Designing a minibinder against UPF0237 protein IPN18_08735

The site on UPF0237 protein IPN18_08735, from the Bacteroidota/Chlorobiota group, posed the problem of covering hydrophobic and polar chemistry side by side. The target's strands presented phenylalanine, tyrosine, methionine and isoleucine among lysines and small hydroxyl side chains. A helical binder of 66 residues had to bury the former while leaving the latter with either water or a polar partner. All structures and effects here were computed, not measured, with each effect resting on a model's assessment of the predicted interface.

Target sequence: MIRDYVEKEIANRHGGSLPTEKFEGRVIITAFGINKPGIVAKITGSLAEMEIDLQDISQKIMQNFFTLIMIVDITSSPRNLKEVQEELARVGKELTIKIYAQHEDIFQYMFRI

Starting binder: SLREMMEVYRKAESGELSFEEAHIRMVRLMLEIAEEIEQGHEELEEDRNMMVVYMYRFLKLIKAHQ

Computed backbone of the complex, before any changes:
């Protein structure tokens, strides 16, 4: 119902078509595992080397575990998403944690059970 | 498994598990799933995407109760 209303308003402005993938360079990085000093510094250092703009960061630490969510823009990076994923996987292995990167769209449209 | 992550989320939402305990279980489950994917046992990009989406939903649940 609310979604239908918003879609109708957008379509009226754009001649009946809804925009898709408004921020193609917007990527969400998810890191998790056993917490230890320097994780954020190492990840953000790698982002800087890849010329990736960090737009938001959120971390939760519970006991010795952590979860880190980063919103980044890779538009200005010489690396594509696959290359960014490969470098972050290398960094994750070095830190003994998991680091994944996906387009923001999977989080908006993958609402399931 | 992803089913186990869904159950942990549901228990946290209902109050059966504290958010602290649920978070610990979520991260442990995600590490198990990630390892299985990297060993080639669960080779589906969809499974990886769903895992991170469930964690994202869980973190939003915690934030809504802060």
């Amino acid at each position: 119902m609310i979604r239908d209303y918003v879609e109708k308003e957008i379509a009226n402005r754009h001649g009946g078509s809804l925009p898709t993938e408004k921020f193609e360079g917007r990527v969400i990085i998810t890191a998790f595992g056993i917490n230890k000093p320097g994780i954020v510094a190492k990840i953000t250092g790698s982002l800087a080397e890849m010329e990736i703009d960090l737009q938001d960061i959120s971390q939760k630490i519970m006991q010795n575990f952590f979860t880190l969510i980063m919103i980044v823009d890779i538009t200005s990076s010489p690396r594509n998403l696959k290359e960014v994923q490969e470098e972050l996987a290398r960094v994750g292995k070095e830190l003994t944690i998991k680091i994944y990167a996906q387009h923001e769209d999977i989080f908006q449209y993958m609402f399931r059970i | 498994s992803l089913r186990e992550m869904m159950e942990v989320y549901r228990k946290a939402e209902s109050g059966e598990l504290s958010f602290e305990e649920a978070h610990i279980r979520m991260v442990r489950l995600m590490l198990e799933i990630a390892e299985e994917i990297e060993q080639g046992h669960e080779e589906l990009e969809e499974d990886r995407n769903m895992m991170v989406v469930y964690m994202y939903r869980f973190l939003k649940l915690i934030k809504a109760h802060q």

The binder faced the target with helices 2 and 3. Each mutant was made from, and compared with, the best design up to that point, called the reference.

1. Swapped into the starting design, H23Y was predicted to boost binding. On helix 2, the histidine had rested against target K60 and M62 and hydrogen-bonded to T67. Tyrosine kept these contacts, leaned on T67 as well, and added hydrogen bonds to the backbone of K60 and T67. Its longer reach probably let it meet polar groups that histidine could not. This mutant became the reference.

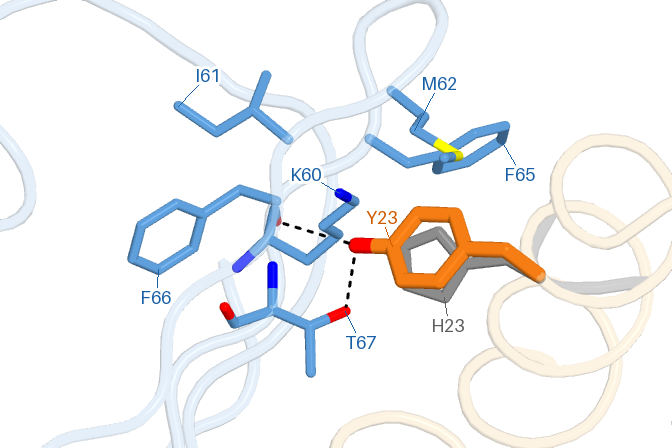
H23Y beside target K60, M62 and T67, with the old side chain in gray, the new one in orange and target residues in blue. The close-ups each come from a single predicted structure, whose polar contacts are dashed; the text goes by what most predictions agree on, which may be fewer bonds.

2. For the N49Q mutant, predicted binding persisted about unchanged. The asparagine, on helix 3, had hydrogen-bonded to target Q102 and touched I106, whereas the longer glutamine kept only I106. Binder M51 gained contact with target F32 and Y100, which may have offset the lost bond. The change was not kept.

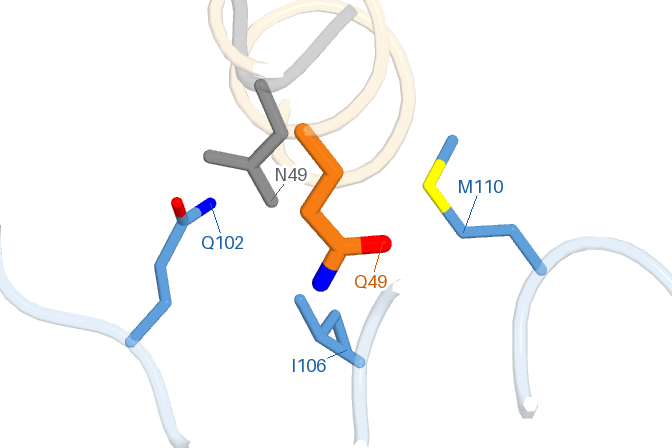
N49Q with target Q102, I106 and M110.

3. Y23F/I24L/L59W came out behind the reference in the prediction. Binder F23 still lay among target K60, M62 and T67, but without a hydroxyl it made none of the tyrosine's hydrogen bonds. Binder L24 added contact with target F65, and W59 on helix 3 spread to target S58 and I69. Broader contact apparently did not repay the lost polar bonds, although no change was isolated. The reference stayed.

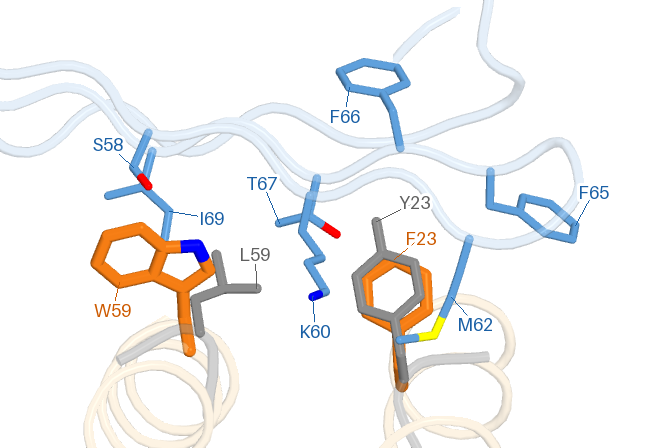
Y23F and L59W with target S58, K60, M62, F65, T67 and I69.

4. After R48F, the binder showed a gain in predicted affinity over the reference. The arginine on helix 3 had lain against target Y100 alone, while phenylalanine reached both F32 and Y100. A neutral ring probably suited this aromatic patch better than a flexible, charged side chain. Binder E38 also gained a hydrogen bond to target Y100. R48F was carried forward with H23Y.

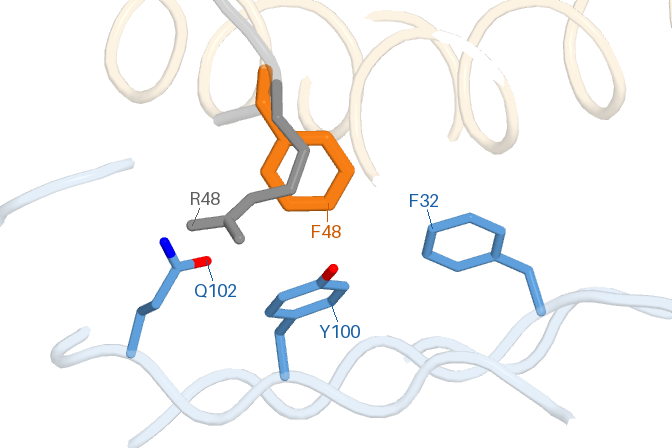
R48F with target F32, Y100 and Q102.

5. Placed in the reference, L59K severely impaired modelled binding. Leucine had sat against target S58 and K60. Lysine instead hydrogen-bonded to T67 and to the backbone of S58 and T67, while binder M55 lost target T67 and I69. Taking a charge out of water near the target's own K60 probably cost more than the new bonds returned, and the change was dropped.

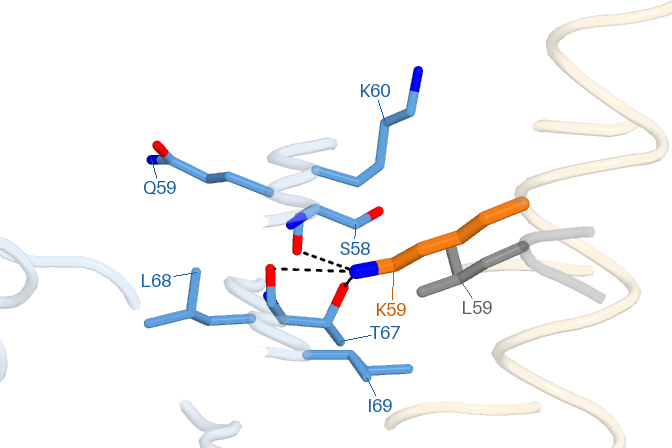
L59K with target S58, K60, T67 and I69.

6. For I24V, binding was expected to remain much the same. Valine on helix 2 touched target Q63 and F65 just as isoleucine had, which suggested that the extra carbon contributed little there. The reference retained I24.

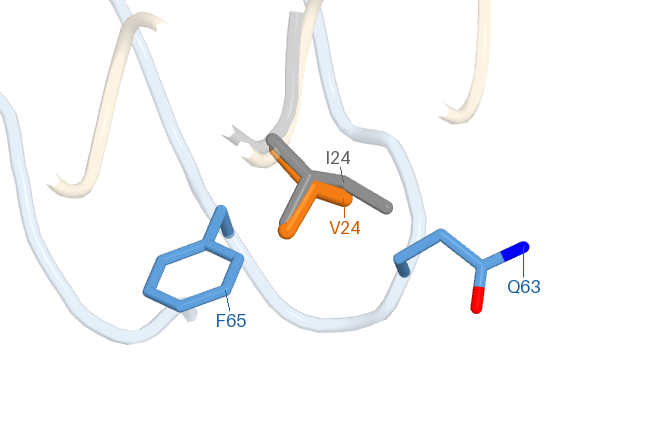
I24V with target Q63 and F65.

7. I24V/E42P/K63E was computed to be about level with the reference. Binder V24 again preserved the contacts with target Q63 and F65. On helix 3, position 42 had no lasting contact with the target as either glutamate or proline, and E63 only grazed target S58. Their peripheral placement may explain why a proline and a charge reversal were tolerated. None of the changes was adopted from this mutant.

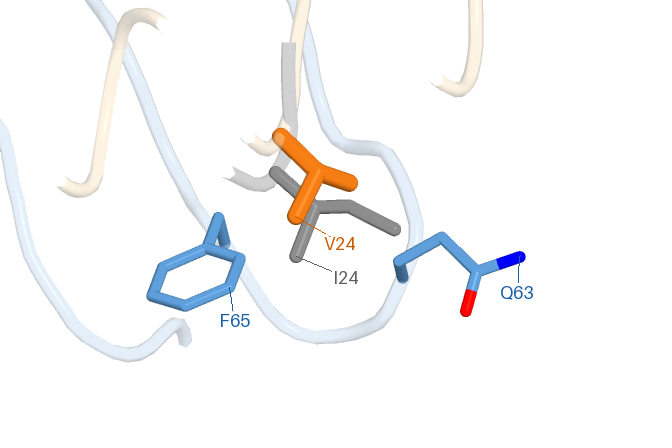
I24V in the triple mutant, with target Q63 and F65.

8. After I24Y/M50V/I62R, the binder showed a large loss in predicted affinity, and it sat differently on the target. Binder Y24 only brushed target M62 and Q63, where isoleucine had nestled against Q63 and F65. Binder R62 gave up the contact with target K60, while V50 picked up target M110. An oversized ring at 24 or a positive charge near the target lysine could each have been responsible. The mutant was discarded.

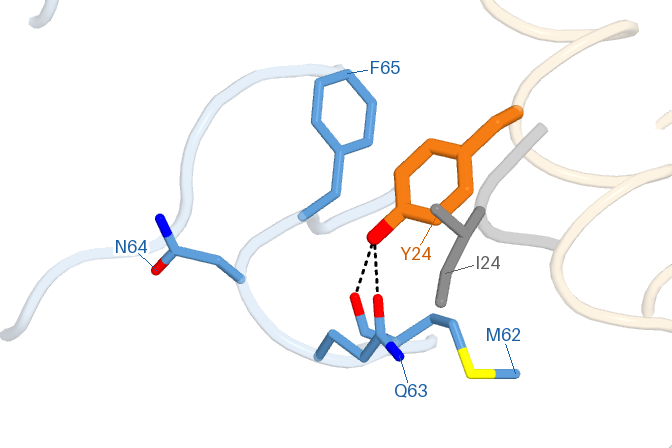
I24Y with target M62, Q63, N64 and F65.

9. Introduced alone, M30T sharply weakened predicted binding. Threonine still touched target F32, as methionine had, but other helix 2 residues came away: binder I24 from target F65, L31 from target G33, and A34 from target F32. A short, polar, β-branched residue probably seated the helix less well on this hydrophobic surface. New helix 3 contacts near the target's C-terminus did not compensate, and M30 stayed.

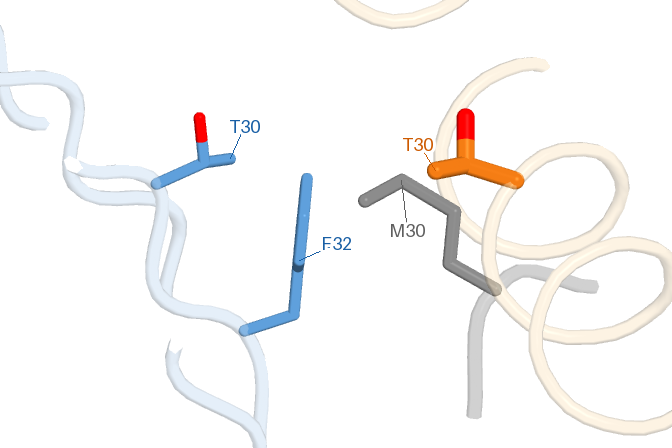
M30T with target T30 and F32.

10. For Y23A/Y56F/K60I, modelled binding deteriorated greatly. Binder A23 kept only target M62 and lost the tyrosine's hydrogen bonds. Replacing the binder's K60 removed a salt bridge to target D56 and a hydrogen bond to S58. The binder moved, bringing I60 against target Y5 and V6, while F56 added target Y5, I28 and F107. The lost polar contacts may have held the helices in register, but their separate roles were unresolved. The reference stood.

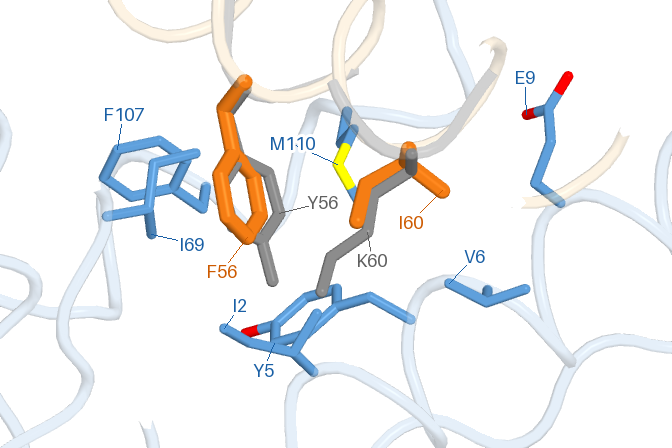
Y56F and K60I with target Y5, V6, I69, F107 and M110, the old binder overlaid on the new pose.

11. I62L came out roughly even with the reference in the prediction. Both isomers, near the end of helix 3, lay against target K60, whose aliphatic stem seemed to accept either shape. The reference was left as it was.

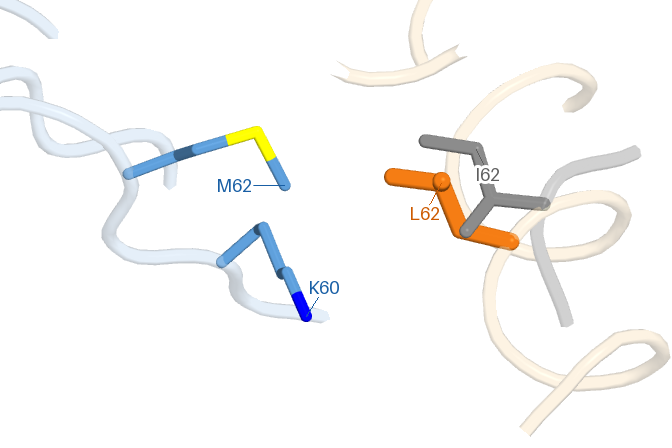
I62L with target K60 and M62.

12. After I24V/E36A/Q39S, predicted affinity was about on a par with the reference. Binder V24 held target Q63 and F65, and positions 36 and 39 on helix 2 did not steadily engage the target before or after. The salt bridge from binder K60 to target D56 and the hydrogen bond from binder E20 to target Q63 both disappeared, suggesting that neither was essential. These changes were not retained.

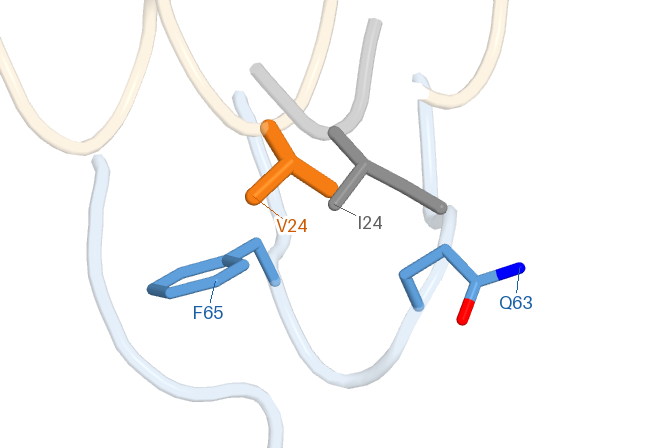
I24V from this combination, with target Q63 and F65.

13. Swapped into the reference, L31D/A34D/F48R impaired computed binding. All three original binder residues had touched target F32, and none of their replacements did. Both aspartates formed salt bridges with target K98, and D34 hydrogen-bonded to target Y100, which R48 scarcely reached. The binder shifted, drawing its Y23 away from target K60. Charge pairing seemed a poor substitute for covering the aromatic patch, and the set was rejected.

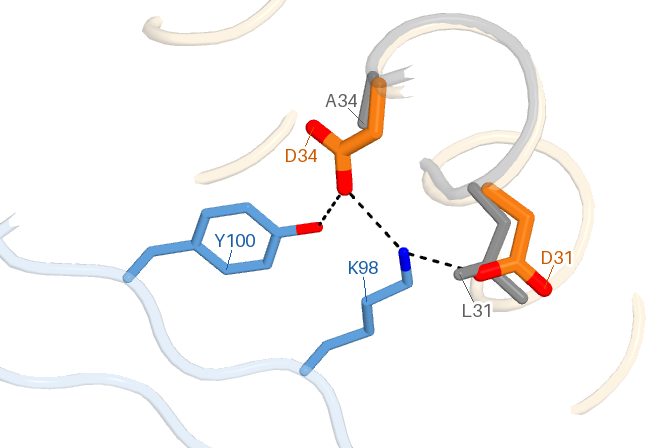
A34D and L31D with target K98 and Y100, the old binder overlaid on the new pose.

14. For E20D/L31E/R57I, binding was predicted to deteriorate steeply. The shorter binder D20 kept target M62 but lost Q63 and its hydrogen bond. Binder E31 kept target F32 but lost G33 and F65, while I57 touched target M110 as well as I113. A carboxylate on the hydrophobic patch was a plausible cause, consistent with the mutant containing L31D, although neither acid was tested alone. Nothing was carried forward.

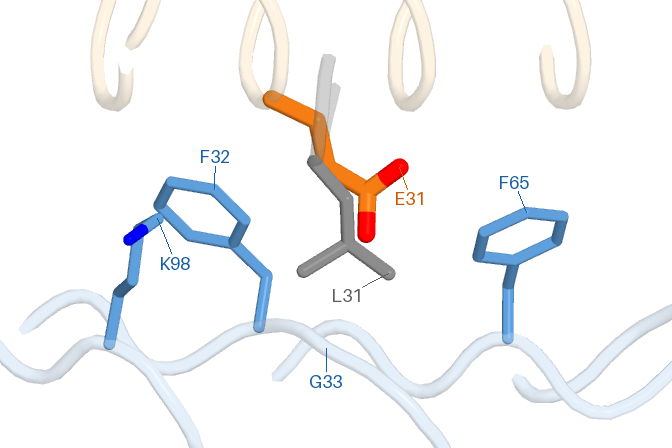
L31E with target F32, G33, F65 and K98.

15. Y23Q/F48Y/V52L fell far behind the reference in the prediction. In the reference, binder Y23 had bonded to target K60 and T67, F48 had covered target F32 and Y100, and V52 had met target T30 and F107. The mutant could not be placed reliably on the target, so there were no new contacts to explain the loss or assign it to one change. It was set aside.

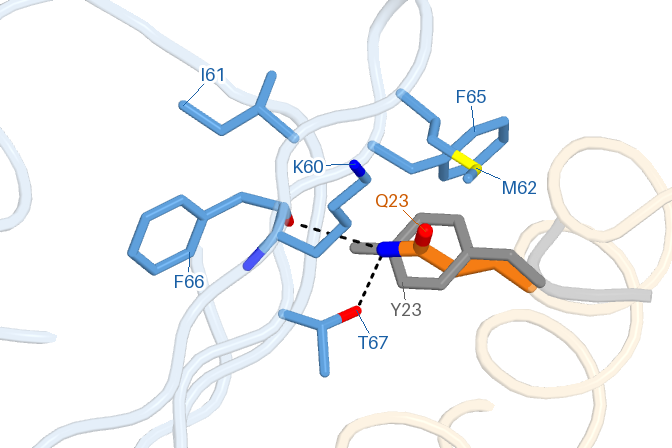
Y23Q with target K60, M62, F65 and T67.

16. After V8T/I62L/K63E, the binder gained predicted affinity over the reference. Binder T8, on helix 1, had no stable target contact, L62 lay against target K60 as isoleucine had, and E63 skimmed target S58. Elsewhere, binder I24 gained target M62, and L59 exchanged target K60 for I69. These small differences did not clearly explain the gain. I62L had been neutral alone, K63E had appeared in a neutral combination, and V8T was never isolated. All three were kept.

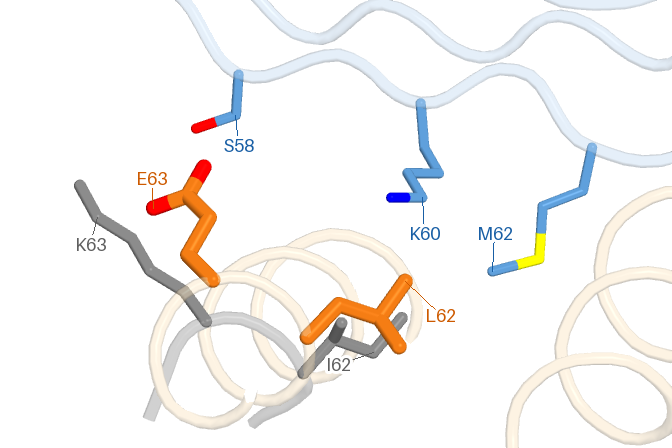
I62L and K63E with target S58, K60 and M62.

The best design overall carried V8T/H23Y/R48F/I62L/K63E. It was predicted to bind far better than the starting design, with a confidently modelled interface.

Final binder: SLREMMETYRKAESGELSFEEAYIRMVRLMLEIAEEIEQGHEELEEDFNMMVVYMYRFLKLLEAHQ

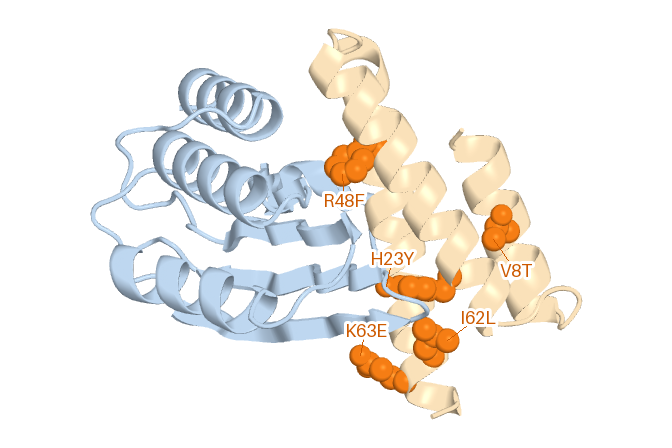
The final complex, with the target in pale blue, the binder in pale orange and side chains that differ from the start as orange spheres.

The predictions favored a hydrophobic face anchored by two aromatic binder residues, each supported by a single change. Tyrosine at 23 lay against target M62 while bonding to the backbone of K60 and T67, and phenylalanine at 48 covered target F32 and Y100. Nonpolar binder M30, L31 and A34 completed the cover over target F32. Modest aliphatic side chains suited binder positions 24 (isoleucine or valine), 59 (leucine) and 62 (isoleucine or leucine). In the final model, binder V52, V53, M55 and Y56 extended this face toward target I69, F107 and M110. Salt bridges joined binder E35 and E38 to target K98, and binder K60 to target D56, though none was tested alone.

The predictions disfavored threonine at binder position 30 and lysine at 59 most clearly. On the weaker evidence of combined changes, they also argued against replacing Y23, or placing acids at 31 and 34, a bulky ring at 24 or arginine at 62. New hydrogen bonds were favored where they came with close nonpolar contact, as at position 23, and polar contacts that displaced it were not.